# Side-chain changes in a nanobody designed against CcmA

## The starting design

The starting design is a 118-residue nanobody modelled against the cell shape determination protein CcmA from Rhodoferax. All structures and binding outcomes here are computed, and none is measured in an assay.

Target sequence: MEITDCDTLFVEGLVEATMDARLMEIAEPGAFKGSAEVDLAEIRGQFDGDLTVREKLVIYSTGCVSGKIRYGKLVIEEGGQLGGDIQFGALHSAKSASADKRMLVAAG

Starting nanobody sequence: QVQLQESGGGLVQPGGSLRLSCAASGSISSDDNMGWYRQVPGKERELVATIASGGGLVFADSARGRFTISRGNAKNTVYLQMNNLKPEDTAVYYCWSGEYIGSGEGTWGQGTQVTVSS

This is the structural model for those sequences.
């Protein structure tokens, strides 16, 4: 059937890897180095590398994200850090996500 | 080349505990992650927990708070402690090793059945 919201993957400690998931959360002590492509990311720790967040990237006050970063929506709490090669438009359709839902329903 | 052997599966009552073990034989890259996936009949194989070569952890939400992953001294053994087991945890549990978390690539064990009967 469908993939459930239980697909959230939590990162703690140092992880050097390539990750492909729906939801990713990096805990405060967590550090991810490498590549990740996800729908939604919540960053309280460190990310360094290539990050593509198709829908929404949330960087909390303790979060630090650097590298090649692409996002649909971006939310940064005061104190959160984001640096490097940053572009809106990984899914240039952040608002189109709801339009995509409308279009899928209308096509039916 | 590398072979993964699971043990510790079996039948357990709801609320019970099991500890799965996975031993790697042959060559394992020091950069590889090790961990556990599970497959419920009729569903895709899903990540349960992974421990990276550097000690970092990746957990599925369903595993947080109930399951604990740990690694043996030589990085060639990984354990999954499963507590407060529920019928929904009934699945074949596969040991996995690789660098691509969540992608399904890598080296797989043959699986060990965990059955939680209510």
């Amino acid at each position: 059937m469908e993939i459930t919201d239980c697909d959230t993957l939590f990162v703690e400690g140092l992880v050097e890897a390539t990750m492909d998931a729906r939801l990713m959360e990096i805990a405060e002590p967590g550090a991810f180095k490498g590549s990740a492509e996800v729908d939604l990311a919540e960053i309280r720790g460190q990310f360094d590398g290539d990050l593509t967040v198709r829908e929404k990237l949330v960087i909390y006050s303790t979060g630090c994200v650097s590298g090649k970063i692409r996002y649909g929506k971006l939310v940064i709490e005061e104190g959160g850090q984001l640096g490097g090669d940053i572009q809106f438009g990984a899914l240039h359709s952040a608002k189109s996500a709801s339009a995509d839902k409308r279009m899928l329903v209308a096509a039916g | 080349q590398v072979q993964l052997q699971e043990s510790g599966g079996g039948l357990v009552q709801p609320g019970g505990s099991l500890r799965l073990s996975c031993a790697a034989s042959g060559s394992i890259s020091s950069d590889d992650n090790m961990g556990w996936y599970r497959q419920v009949p009729g569903k895709e194989r899903e990540l349960v927990a992974t421990i990276a070569s550097g000690g970092g952890l990746v957990f599925a939400d369903s595993a947080r708070g109930r399951f604990t992953i740990s690694r043996g001294n030589a990085k060639n053994t990984v354990y999954l402690q499963m507590n407060n087991l529920k019928p929904e945890d009934t699945a074949v549990y596969y040991c996995w090793s690789g660098e691509y978390i969540g992608s399904g690539e890598g080296t797989w064990g043959q699986g060990t059945q965990v059955t939680v009967s209510s």

Numbering is sequential along each chain, with no antibody scheme applied.

The nanobody sits along target residues Asp7 to Asp20, which lie mostly in strands. Its CDR2 residues Gly56, Leu57 and Phe59, with framework Asp61, form backbone hydrogen bonds to target Leu14, Glu12, Phe10 and Thr8, respectively. In CDR3, Glu99 and Ile101 pair with the backbone around target Thr18 and Asp20. Binder Leu47, Val58 and Ile101 together cover a nonpolar patch of target Leu9, Val15, Ala17 and Met19. Framework Glu46 lies near the like-charged target Asp7.

## CDR2 and CDR1

Trial 1 makes G54P+L57F in CDR2. Gly54 has no lasting target contact, while Leu57 pairs with the backbone of target Glu12. Predicted affinity goes down, and the starting design remains the running best. The variant has no reliable pose. Proline may constrain the loop, or phenylalanine may fit poorly, but the two effects cannot be separated.

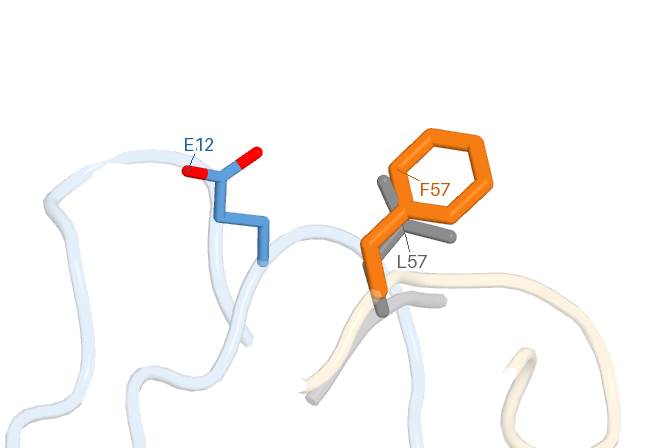
L57F near target Glu12, with the variant overlaid on the earlier pose; in close-ups the old side chain is gray, the new one orange and target residues blue. These views use one predicted model apiece and draw its polar contacts as dashes; the discussion ignores those that don't recur across predictions.

Trial 2 makes I28L at a CDR1 position that stays clear of the target. The variant is predicted to bind about as well as the running best and is not kept. Leu28 also lies off the interface, which probably explains the tolerance.

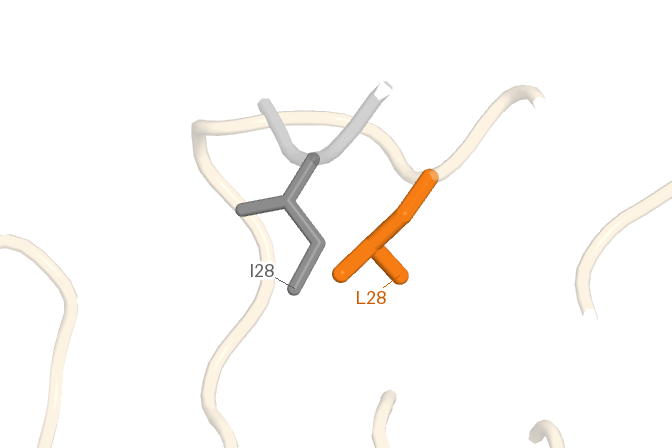
I28L, with no target residue near enough to draw.

Trial 3 makes G56S, where the CDR2 glycine hydrogen-bonds to the backbone of target Leu14. Modelled binding is greatly diminished, and no dependable pose emerges. The loop may need a backbone conformation that glycine adopts more easily than serine.

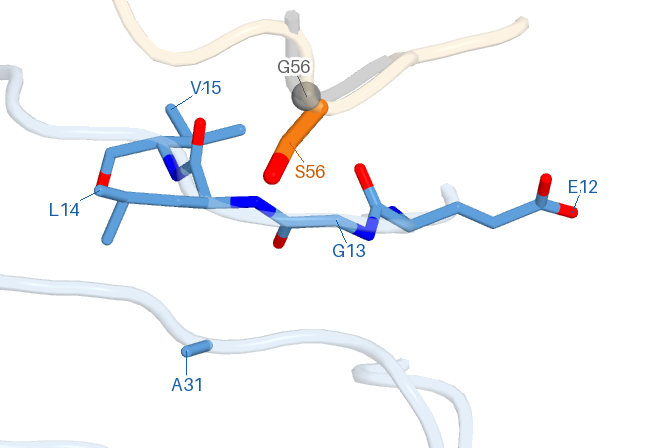
G56S overlaid on the earlier pose, near target Glu12, Gly13, Leu14 and Val15.

Trial 4 makes G55Y at the neighbouring glycine, which only grazes target Leu14. Predicted affinity falls sharply. The variant's placement is uncertain, and the large ring may crowd the loop.

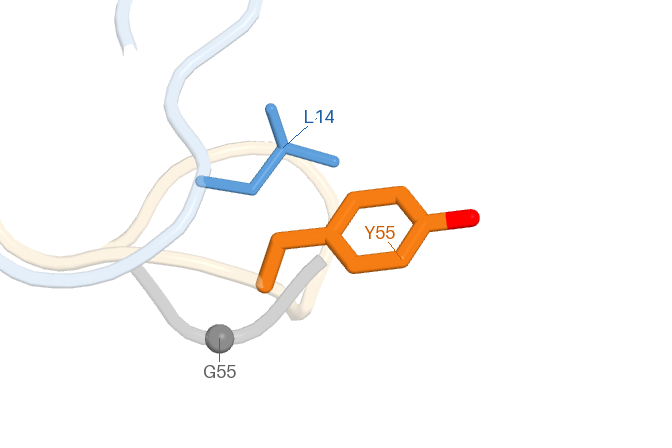
G55Y beside target Leu14.

Trial 5 makes G55I at the same glycine beside target Leu14. This variant is expected to bind far worse than the running best, and it also lacks a reliable pose. Both aromatic and branched replacements fare badly, suggesting that glycine's small size or flexibility matters here.

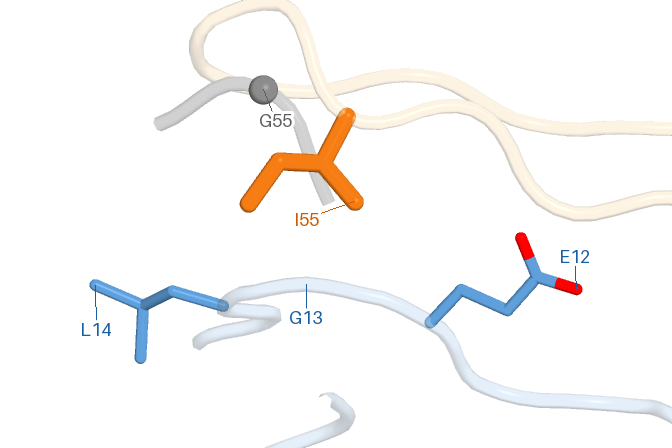
G55I overlaid on the earlier pose, near target Glu12, Gly13 and Leu14.

## CDR3

Trial 6 makes G102F, replacing a glycine in marginal contact with target Asp20. Computed binding is greatly diminished, with no well-defined complex. A bulky ring may disturb the loop just beyond its backbone pairing.

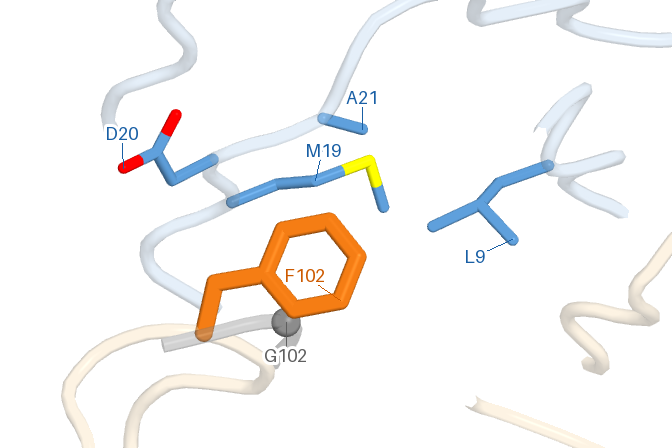
G102F overlaid on the earlier pose, near target Leu9, Met19, Asp20 and Ala21.

Trial 7 makes I101L. Ile101 rests against target Ala17 and Met19 and hydrogen-bonds to the backbones of Thr18 and Asp20. Predicted affinity goes up, and the variant becomes the running best. Leu101 keeps the same contacts, so they do not explain the gain. Leucine branches farther from the backbone and may fit the nonpolar patch more comfortably.

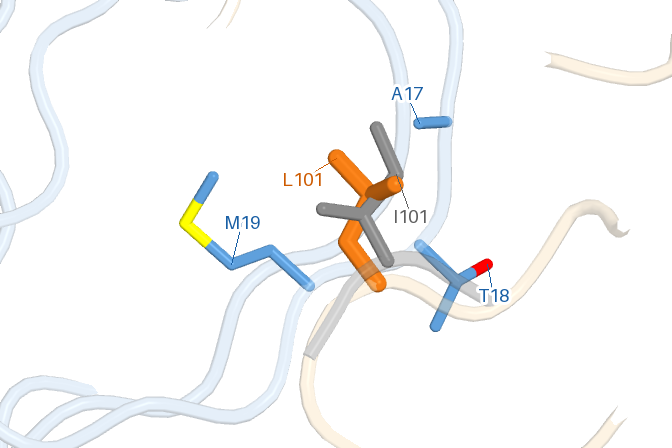
I101L near target Ala17, Thr18 and Met19, with the old binder overlaid on the new pose.

Trial 8 makes Y100V+L101E. Tyr100 lies against target Thr18, and Leu101 covers Ala17 and Met19. The variant is predicted to bind far worse and is set aside. Its pose is unreliable. A carboxylate would suit the nonpolar patch poorly, but losing the tyrosine ring could also contribute.

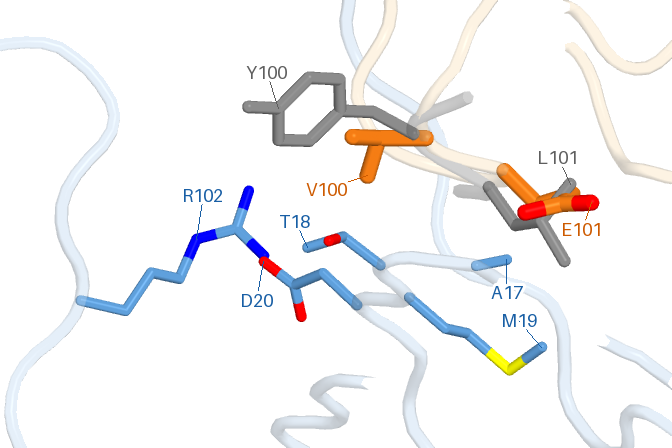
Y100V+L101E near target Ala17, Thr18, Met19 and Asp20.

Trial 9 makes E105Y, where the glutamate has no persistent target contact. Modelled binding is enhanced, and the variant, which retains I101L, becomes the running best. Tyr105 forms no stable contact either. The benefit may be indirect, through loop shape or reduced negative charge near an acidic site.

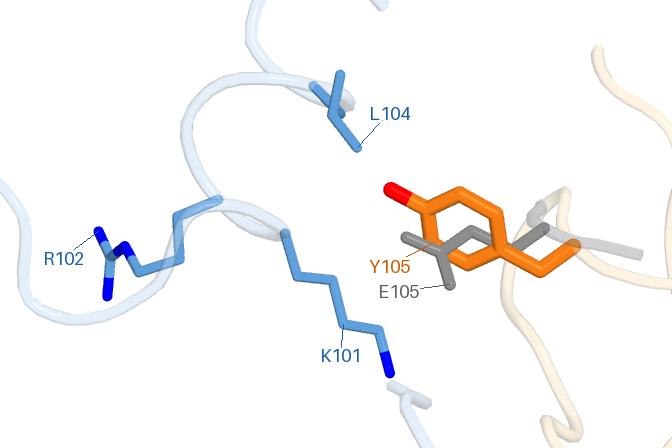
E105Y near target Lys101, Arg102 and Leu104.

Trial 10 makes L101I, restoring the original residue where leucine contacts target Ala17 and Met19 and pairs with Thr18 and Asp20. Predicted affinity drops steeply, so leucine stays. Ile101 has the same partners, but the pose shifts. As in trial 7, side-chain shape appears to matter even when the contacts match.

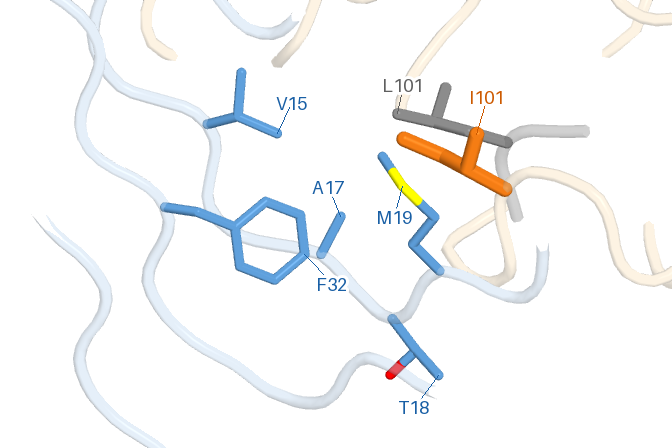
L101I near target Val15, Ala17, Thr18, Met19 and Phe32.

Trial 11 makes S103E at a serine that brushes target Lys101. The variant is expected to bind far worse, and no reliable pose supports a salt bridge to the lysine. Added negative charge near the acidic site is one possible cause.

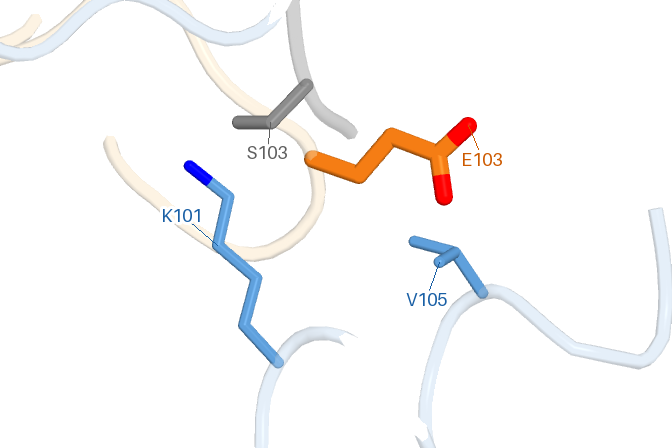
S103E overlaid on the earlier pose, near target Lys101 and Val105.

## The strand-pairing segments and neighbouring CDR1

Trial 12 makes F59L in CDR2, where Phe59 pairs with the backbone of target Phe10. Computed binding is greatly diminished, and the variant cannot be placed with confidence. Leucine can form the same backbone bond, so the contacts do not explain the loss.

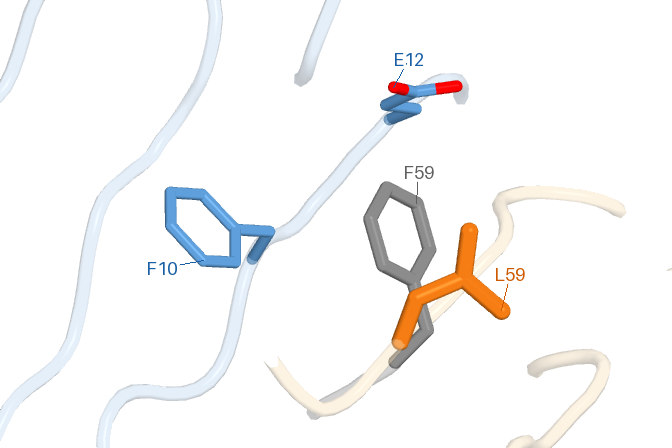
F59L overlaid on the earlier pose, near target Phe10 and Glu12.

Trial 13 makes L101R, replacing the CDR3 leucine that lies on target Ala17 and Met19. Predicted affinity falls sharply, with no dependable pose. A long, charged side chain probably suits this nonpolar patch poorly, even with target Asp20 nearby.

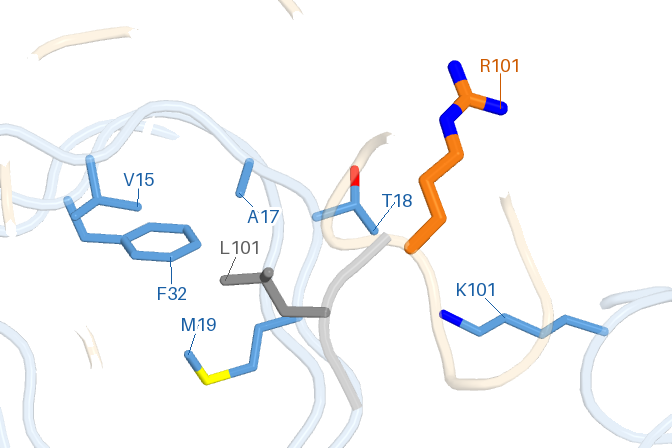
L101R overlaid on the earlier pose, near target Val15, Ala17, Thr18 and Met19.

Trial 14 makes F59L+E99R. Phe59 and Glu99 pair with the backbones of target Phe10 and Thr18, respectively. The variant is predicted to bind better and becomes the running best, with both changes carried forward. Leu59 and Arg99 keep that pairing, and binder Glu46 no longer lies close to target Asp7. F59L alone fares badly on the same background, so adding E99R makes the difference, perhaps because positive charge suits a site containing Glu16 and Asp20. E99R is not tested alone, which leaves open whether Leu59 helps alongside it.

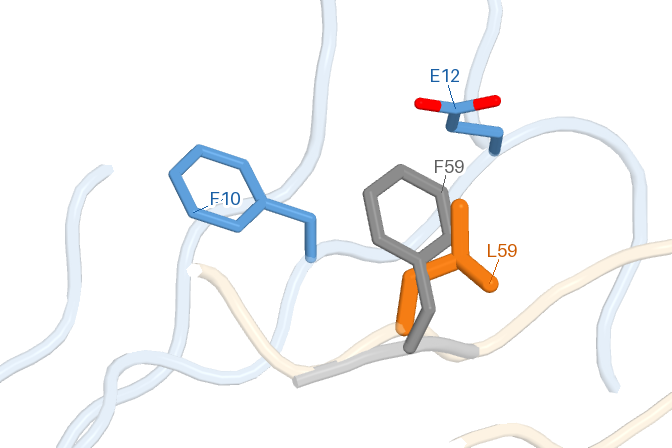
F59L near target Phe10 and Glu12.

Trial 15 makes L59P+L101G. Leu59 pairs with target Phe10, while Leu101 covers Ala17 and Met19 and pairs with Thr18 and Asp20. Modelled binding is greatly diminished, and no reliable pose is found. Proline lacks the amide hydrogen used in strand pairing, and glycine has no side chain to cover the patch. Either could account for the loss.

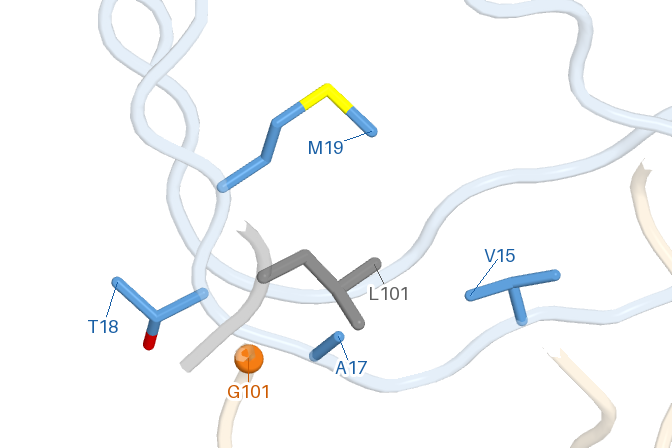
L101G overlaid on the earlier pose, near target Val15, Ala17, Thr18 and Met19.

Trial 16 makes N33Y in CDR1, where the asparagine lightly touches target Val15, Glu16 and Ala17. Predicted affinity drops steeply, and the change is not kept. Tyr33 does press against Val15 and Ala17 and hydrogen-bond to the Glu16 backbone. Elsewhere, binder Ala60 meets target Asp7, and binder Glu46 again approaches that aspartate. The ring may displace the nanobody enough for repulsion or strain to outweigh its new contacts.

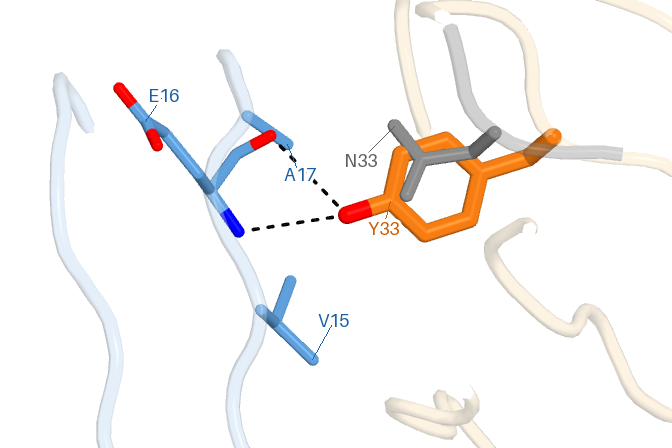
N33Y near target Val15, Glu16 and Ala17.

## The final design

The best design overall comes from trial 14 and carries F59L+E99R+I101L+E105Y. It is predicted to bind far better than the starting design, although confidence in its modelled interface is only moderate.

Final nanobody sequence: QVQLQESGGGLVQPGGSLRLSCAASGSISSDDNMGWYRQVPGKERELVATIASGGGLVLADSARGRFTISRGNAKNTVYLQMNNLKPEDTAVYYCWSGRYLGSGYGTWGQGTQVTVSS

Backbone pairing persists at binder positions 57, 59, 61, 99 and 101. In the framework, Asp61 and Ser62 hydrogen-bond to target Asp7, although Asp61 also brings a like charge close to it. Binder Arg64 lies against target Phe10 and forms a salt bridge with Glu12.

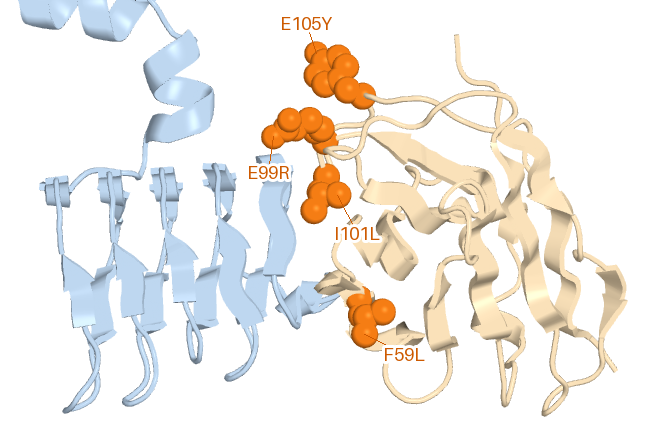
The whole final complex, with the target pale blue, the binder pale orange and side chains that differ from the start shown as orange spheres.

## What this target wants from a binder

The predictions favor backbone pairing with target Thr8, Phe10, Glu12, Thr18 and Asp20, backed by nonpolar cover over Leu9, Val15, Ala17 and Met19. Binder Leu47, Val58 and Leu101 provide that cover, and Tyr100 rests on target Thr18. At binder position 101, leucine is preferred to isoleucine, and every variant with a charged residue or glycine there fares badly.

The predictions also lean toward less negative charge on the binder, as with Arg99 and the uncharged Tyr105, although that explanation is an inference. Leucine at position 59 is supported only together with Arg99. Binder positions 55, 56 and 102 are best left as glycine. Changes to avoid include glutamate at 103, tyrosine at 33, proline in the pairing segment, and any that draw binder Glu46 toward target Asp7.